What makes a better minibinder for an IclR family transcriptional regulator from Pseudomonas?

The target is an IclR family transcriptional regulator from Pseudomonas, and the sequence used may be only one domain of it.

Target sequence: MAQIYQSSFRLRDTIYPVLEALTEESGETSSFYVIENDIRVVLFRVEPKRAVRFSIHEGDRFPLHAGASGKILRAFGPPADRALAEVREQFWAASFGERDPDTSSISAPVFGVGHEFKGALTLSGPSERFNKDQLQAARLLLLKRAAQATSLLGGSNNELLAALQKAEENRIATF

Starting binder sequence: HERRREAERLMARYFPADERIDPDEFMRFLERDMGFTERNALRIIRILARNPELRRSFIADFREWLRRNQ

Predicted starting complex, target first:
């Protein structure tokens, strides 16, 4: 049965415009990751018009333990990884060079009806463009868009809004 | 009512004057389109006063919401 593919079509109509807005606003590549058989999968991806070439494509599969989206998938996907309690509390994660030293990313969860975890909304790009101020701005935009996507999917965005407020009050520390 | 007046003052001070954003309509957009509670909508406006890039993102969404609801 192709339930994952049917869910992907419905998710595409909702998530893809959110990714487009996120990429337009940030100038960076946006992606939506899901978990499949303990592997993270790039379900949707949007590149900016002036894209730096990356070797990530829709359908690409990556180990669950690497990257910002991997942290989100492990923190919010069943079963929740106890080691990622901080990620569950703050509702975002970042990764600086974990998969590729020249690539950094930031990710946040998206939920649907009944608080069902749907996947990881992610911004990624060259590490040199993810300085402290750019990360702070990207984090706030990402949390806003995760809240929007959650609302569009019928979920409550209260936790993501609280996370946005907390992130705005607390700058990202040095790495 | 005190919090709503604060939101109106913050919007008057920090939102672009040439945008002519009606505070009541913007609050309605935050509540209905973004799914925020009234309290969370007021909190967001305070955050937008301090964050121009996030503010522009919300205003763009508001304008699209107005177009769809005309």
């Amino acid at each position: 049965m192709a339930q994952i593919y049917q869910s992907s079509f419905r998710l595409r109509d909702t998530i893809y415009p959110v990714l487009e807005a996120l990429t337009e606003e940030s100038g960076e590549t946006s992606s939506f990751y899901v978990i499949e058989n303990d592997i993270r999968v790039v379900l949707f991806r949007v590149e900016p018009k002036r894209a730096v070439r990356f070797s990530i494509h829709e359908g690409d599969r990556f180990p669950l333990h690497a990257g910002a989206s991997g942290k989100i998938l492990r923190a919010f996907g069943p079963p929740a990884d106890r080691a990622l309690a901080e990620v569950r509390e703050q509702f975002w994660a970042a990764s600086f060079g974990e998969r590729d030293p020249d690539t950094s990313s930031i990710s946040a969860p998206v939920f649907g009806v009944g608080h069902e975890f749907k996947g990881a909304l992610t911004l990624s790009g060259p590490s040199e463009r993810f300085n402290k101020d750019q990360l702070q701005a990207a984090r706030l935009l990402l949390l806003k868009r995760a809240a929007q996507a959650t609302s569009l999917l019928g979920g409550s965005n209260n936790e993501l809004l609280a996370a946005l407020q907390k992130a705005e009050e607390n700058r990202i520390a040095t790495f | 009512h005190e919090r709503r007046r604060e939101a109106e003052r913050l919007m008057a001070r920090y939102f672009p004057a040439d945008e002519r954003i009606d505070p009541d309509e913007f609050m309605r957009f935050l509540e209905r389109d973004m799914g925020f509670t009234e309290r969370n909508a007021l909190r967001i406006i305070r955050i937008l006063a301090r964050n121009p890039e996030l503010r522009r993102s919300f205003i763009a969404d508001f304008r699209e919401w107005l177009r769809r609801n005309q």

Every complex and every outcome described below was computed by structure prediction, and none of it was measured.

1. The first variant was D61E, a change in helix 4 of the binder. In the starting design, which served as the first template, D61 formed a salt bridge with the target's K144 and R145, although it also sat close to the target's E25, which carries the same charge. Predicted affinity fell sharply, and the template stayed as it was. The modelled complex no longer had a dependable binding pose, so there were no new contacts to read. Glutamate keeps the negative charge and is only one carbon longer, so the likely problem is size: this spot seems to have little tolerance for a longer acid.

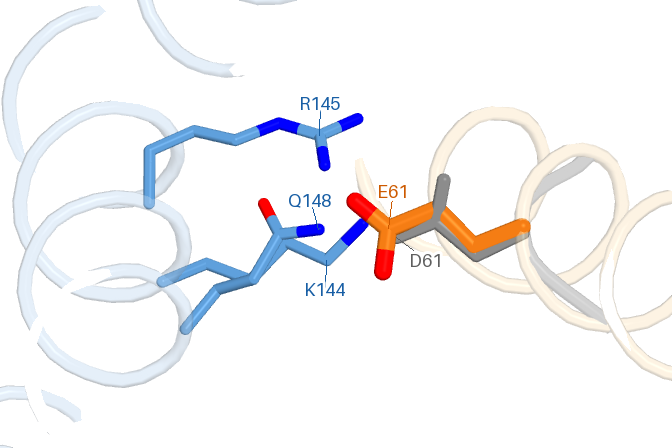
The D61E change laid onto the earlier design's pose, with the old side chain in gray, the new one in orange and the target's K144, R145 and Q148 in blue. Each close-up shows one of several predicted models, with close polar atoms joined by dashes; some don't hold up in repeat predictions, and the text doesn't count them.

2. The same binder position was changed again, this time as D61Y. The residue being replaced was still the aspartate paired with the target's K144 and R145. This variant was predicted to be strongly deleterious, so the template was kept. Again the prediction did not settle on a trustworthy placement of the binder. Tyrosine is much bulkier than aspartate and has no negative charge to offer the two basic target residues, and either difference could account for the result.

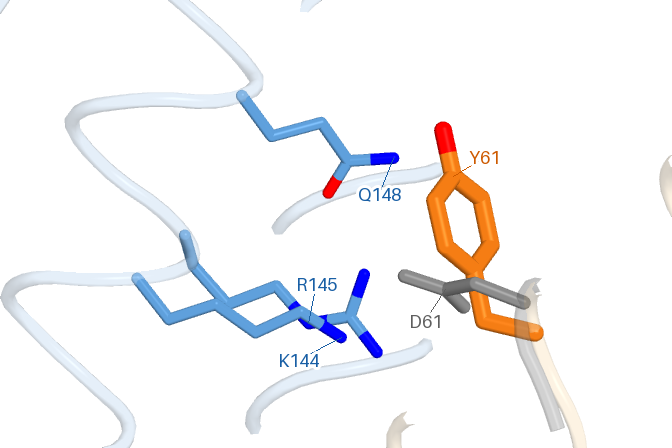
The D61Y change laid onto the earlier design's pose, with the target's K144, R145 and Q148 drawn.

3. Next came a triple variant, M34F/F36Y/F58Y. In the template, M34 at helix 2 packed against the target's K144 and Q148, and its backbone hydrogen-bonded to the target's N157. F36, in the loop that follows, packed on the target's N157 and L161, and F58 in helix 4 lay against the target's K144. The combination was predicted to stabilize the complex by a large margin and became the new template. F34 kept the contacts of M34 and added a backbone hydrogen bond to the target's S151, while the backbone of the binder's G35 gained one to S151 as well. Y36 still packed on L161 and Y58 on K144. The binder's R43 also picked up contacts with L161 and Q165, while S57 lost its hydrogen bond to R145. The added contacts around S151 are a plausible source of the gain, but the three changes came together and cannot be ranked.

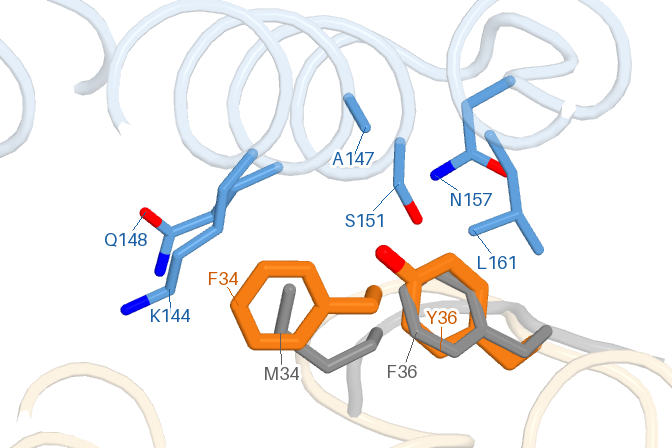
The M34F and F36Y changes, with the target's K144, A147, Q148, S151, N157 and L161 drawn.

4. The variant F34R/R43Q/R50K altered three binder residues at once. F34 was packing on the target's K144 and Q148, with backbone hydrogen bonds to S151 and N157. R43 in helix 3 packed on L161 and hydrogen-bonded to Q165, and R50, further along that helix, made a salt bridge with E168. Predicted affinity dropped by a wide margin, leaving the template unchanged. No reliable pose emerged, so the contacts cannot say which change did the damage. One suspect is R34, which would put a positive charge beside the target's own K144.

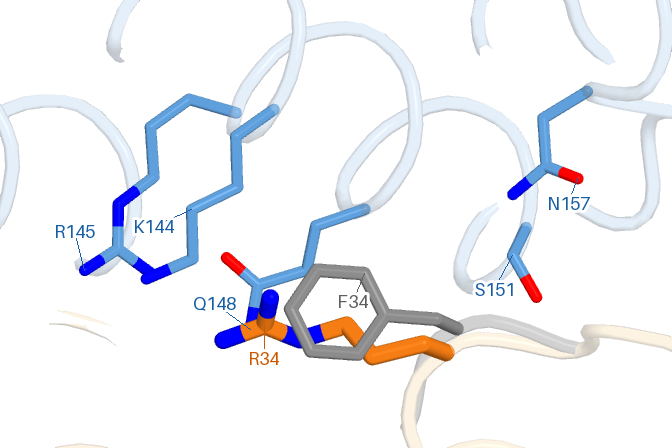
The F34R change laid onto the earlier design's pose, with the target's K144, R145, Q148, S151 and N157 drawn.

5. N40V was a single change in helix 3 of the binder. N40 hydrogen-bonded to the target's N158 and packed on L161. The variant was predicted to destabilize the complex, a clear loss though not among the largest, and it was not carried forward. V40 made only slight contact with L161 and had no hydrogen bond to N158. Nearby, the backbone bonds from F34 and G35 to the target's S151 disappeared too. Valine has a nonpolar side chain that cannot hydrogen-bond, which probably explains the loss at N158.

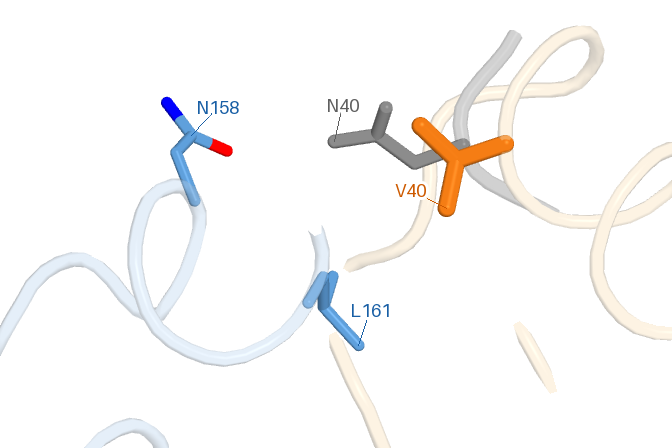
The N40V change, with the target's N158 and L161 drawn.

6. In N40D/R50Q/D61G, three polar or charged binder residues were replaced together. N40 was bonded to the target's N158, R50 was paired with E168, and D61 bridged K144 and R145. Taken as a set, the changes were predicted to be severely deleterious, and the template held. The model gave no dependable interface to inspect. R50Q and D61G each remove a charge that faced an opposite charge on the target, which may well be the cause, but the variant does not separate them from N40D.

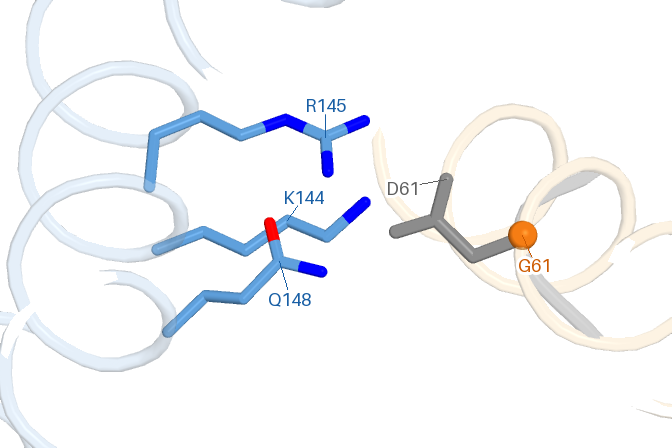
The D61G change laid onto the earlier design's pose, with the target's K144, R145 and Q148 drawn.

7. F34S/R50Q/N51H combined a change at the aromatic F34, which packed on the target's K144 and Q148, with one at R50, the partner of E168, and one at N51, a loop residue in only light contact with the target's L140 and E168. A large fall in predicted affinity followed, and the template remained in place. The binder was not placed with any confidence. Serine is far too small to cover what a phenylalanine covers, and glutamine has no charge for E168, so both are reasonable suspects that this variant cannot tell apart.

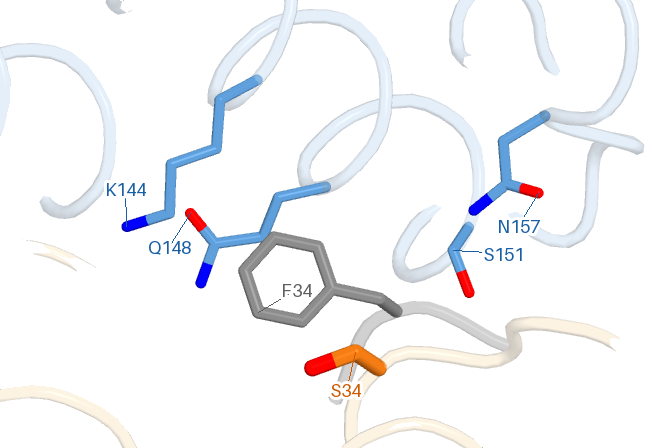
The F34S change, with the target's K144, Q148, S151 and N157 drawn.

8. E53V was a single change near the start of helix 4 in the binder. E53 did little at the interface beyond brushing the target's A137. This change was predicted to be beneficial, a clear gain, and the variant became the template. V53 packed on the target's A137 and L141, and the neighboring L54 now reached L164, although I47 gave up its own contact there. D61 was also no longer noted as crowding the like-charged E25. The likely reason is simple: a nonpolar side chain suits a nonpolar patch better than a charged one does.

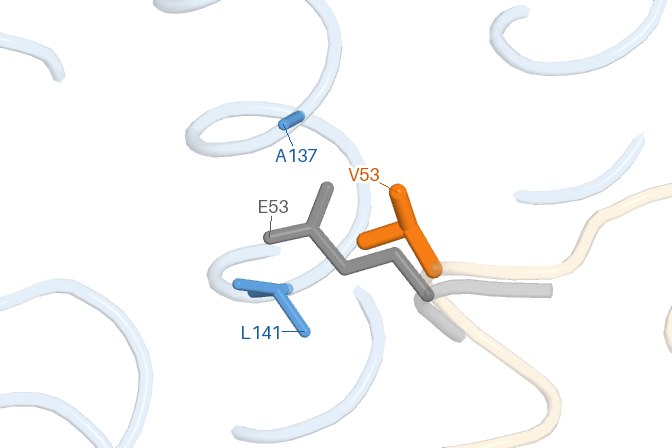
The E53V change, with the target's A137 and L141 drawn.

9. R3F sat in helix 1 of the binder, where R3 had no lasting contact with the target. The change was predicted to be neutral, and the template was retained. F3 made no lasting contact either, which fits a position that lies away from the interface.

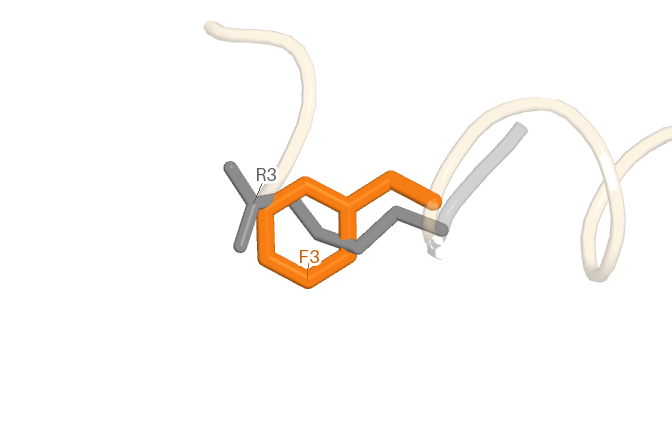
The R3F change, with no target residue close enough to be drawn.

10. F34E put an acid in place of the phenylalanine that packed on the target's K144 and Q148 and held S151 and N157 through its backbone. Predicted affinity fell clearly, if not as far as in the worst cases, and the change was dropped. E34 kept no lasting contact with the target, and the binder's N40 lost its contacts with N158 and L161. A negative charge might have been expected to suit K144, but it evidently did not replace the packing of the aromatic ring.

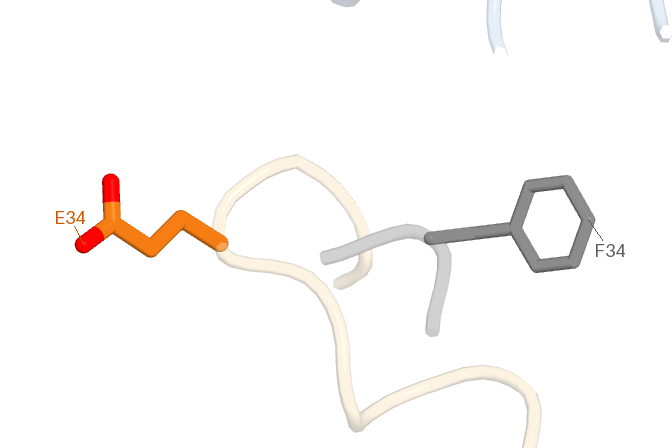
The F34E change, with the old binder laid onto the new pose and no target residue close enough to be drawn.

11. Y58H replaced one aromatic residue with another in helix 4 of the binder, where Y58 packed on the target's K144. The outcome was about level with the template, which stayed. H58 still packed on K144, while I44 elsewhere in the binder lost its contact with L161. Both side chains offer a flat ring to the lysine, which probably explains why little changed.

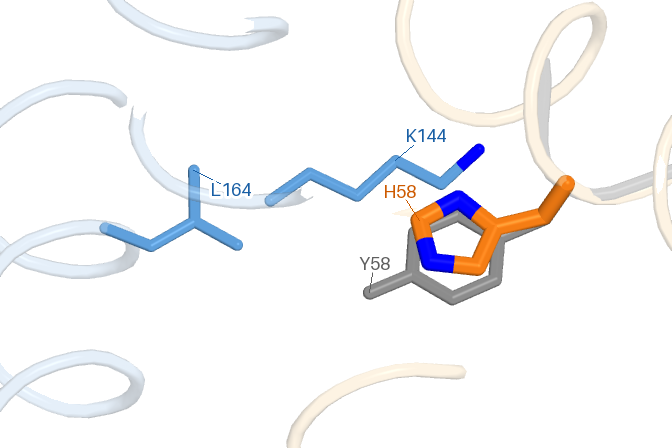
The Y58H change, with the target's K144 and L164 drawn.

12. The variant F34M/N40Q/Y58F touched three interface positions: F34 against the target's K144 and Q148, N40 at N158 and L161, and Y58 on K144. It was predicted to destabilize the complex badly, so the template was kept. M34 retained only its backbone bond to N157, and Q40 did no more than graze Q165. F58 packed on K144 just as Y58 had, which makes it the least likely culprit. The losses at positions 34 and 40 fit the result, but their shares cannot be separated.

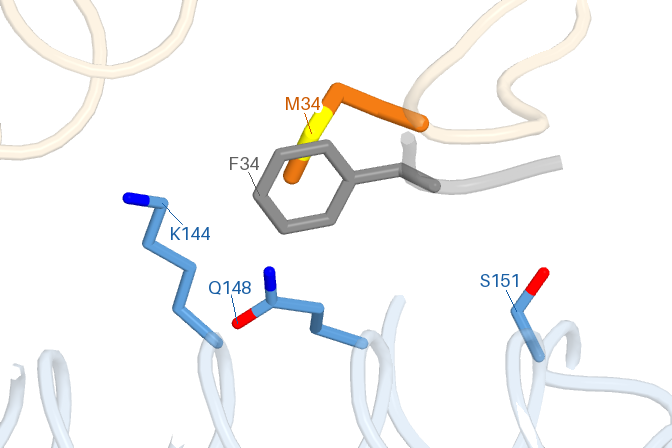
The F34M change, with the target's K144, Q148 and S151 drawn.

13. F34I tested position 34 of the binder alone, swapping the aromatic ring for a branched aliphatic side chain. A steep drop in predicted affinity was the result, and the template did not change. I34 touched the target's S151 and N157 only lightly, and the packing on K144 and Q148 was gone, as was the backbone bond from G35 to S151. Isoleucine is hydrophobic too, so greasiness alone does not seem to be enough here. Why it fared worse than the charged E34 is not clear from the contacts.

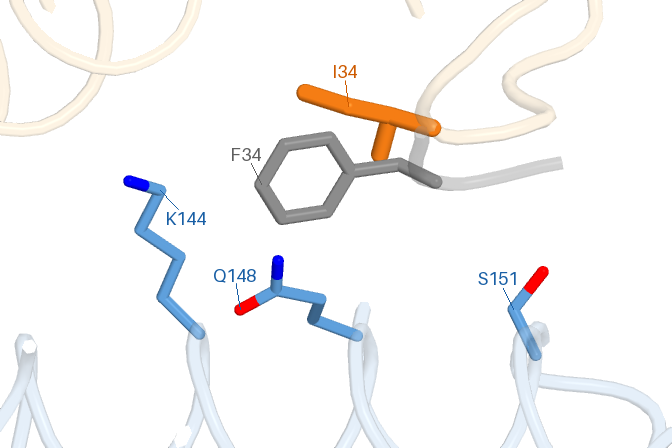
The F34I change, with the target's K144, Q148 and S151 drawn.

14. R43M changed a helix 3 residue of the binder that packed on the target's L161 and hydrogen-bonded to Q165. This one was predicted to be neutral, so nothing was carried forward. M43 gave up the hydrogen bond but packed on Q165 instead. One contact seems to have roughly made up for the other.

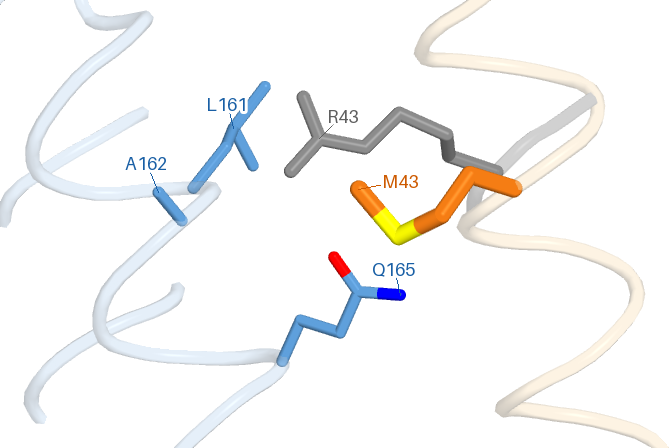
The R43M change, with the target's L161, A162 and Q165 drawn.

15. N40W returned to the binder position that hydrogen-bonded to the target's N158 and packed on L161. Predicted affinity barely moved, and the template stood. W40 kept both contacts and also packed on A162 and Q165, while the G35 backbone bond to S151 and the I44 contact with L161 were lost. Tryptophan is large but can still hydrogen-bond, unlike valine, which may be why it was tolerated.

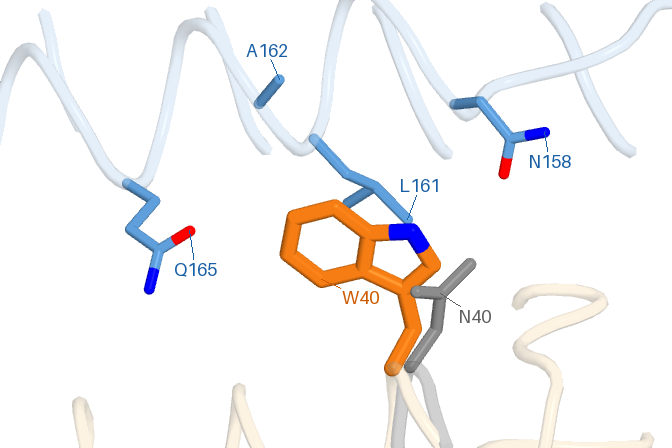
The N40W change, with the target's N158, L161, A162 and Q165 drawn.

16. G35T altered the binder loop between F34 and Y36, where the backbone of G35 hydrogen-bonded to the target's S151. The change was predicted to be strongly deleterious and was not kept. T35 came only loosely near S151 and N157, and the backbone bond from F34 to S151 vanished along with that of G35. Threonine adds a side chain where glycine has none, and that extra bulk probably disturbs the close approach of the loop.

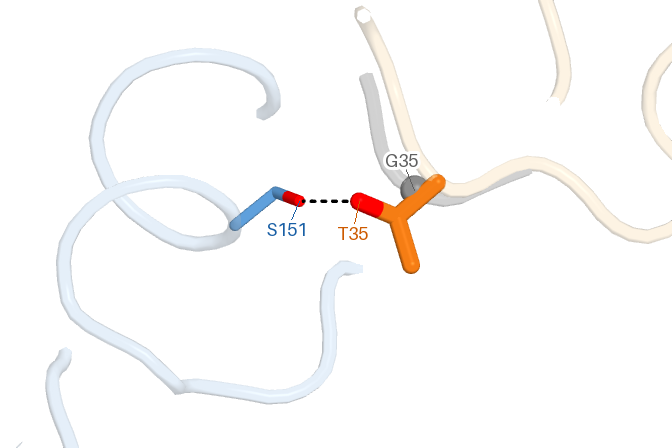
The G35T change, with the target's S151 drawn.

17. N40E/R50Q/N51K changed three binder residues along one edge of the interface: N40 at the target's N158 and L161, R50 in salt bridges with E168 and E169, and N51 hydrogen-bonded to E168. Predicted affinity fell heavily, and the template was unchanged. The binder shifted to a different pose, and none of the three new residues held a lasting contact. Losing the positive charge of R50 opposite two acids is a likely contributor, though the blame cannot be assigned within the set.

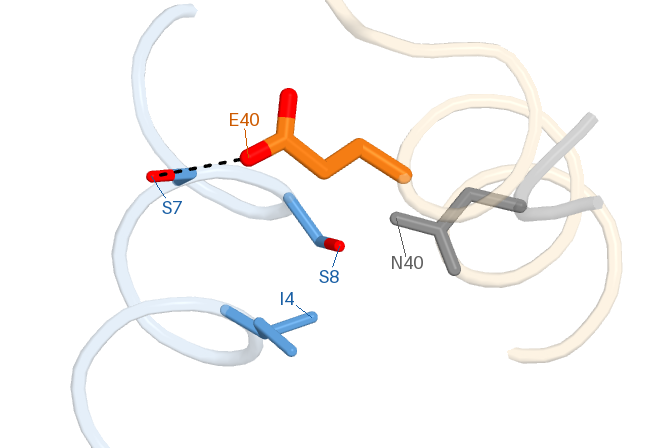
The N40E change, with the old binder laid onto the new pose and the target's I4, S7 and S8 drawn.

The best design overall was therefore the template from variant 8, which carries M34F, F36Y, F58Y and E53V and is predicted to bind far better than the starting design.

Final binder sequence: HERRREAERLMARYFPADERIDPDEFMRFLERDFGYTERNALRIIRILARNPVLRRSYIADFREWLRRNQ

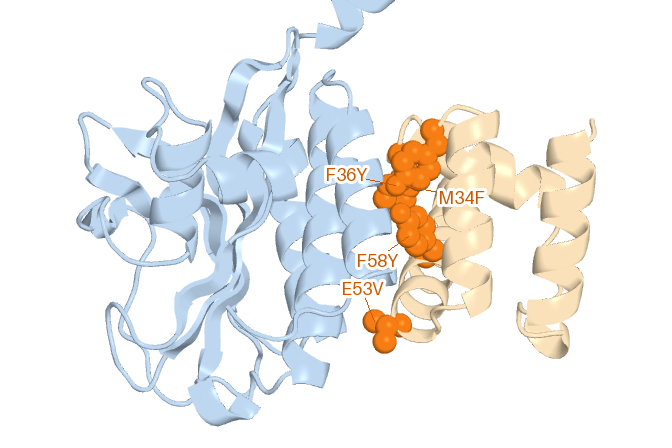
The whole final complex, with the target in pale blue, the binder in pale orange and the side chains that differ from the start shown as orange spheres.

What the predictions favor for this target is a binder that matches several small, distinct surfaces. Position 34 wants phenylalanine, packed on the target's K144 and Q148: isoleucine and glutamate each failed there alone, and arginine, serine and methionine failed in combinations. Next to it, G35 is best left as glycine, so that the loop backbone can reach S151. Position 40 needs a side chain that can bond to N158. Asparagine and tryptophan both did so, valine did not, and aspartate, glutamine and glutamate appeared only in losing combinations. At position 53, a small hydrophobic residue suits A137 and L141 better than an acid does.

Charge matters at the two ends. D61 faces K144 and R145, and neither a longer acid nor a tyrosine could stand in for it. R50 faces E168 and E169, and keeping it looks prudent, although it was never changed on its own. Position 58 favors an aromatic ring over K144, with tyrosine and histidine about equal, while position 43 accepts arginine or methionine. Position 3 offers little to gain. The main things to avoid are bulk in the loop at G35, loss of the ring at F34, and any change to the acid at D61.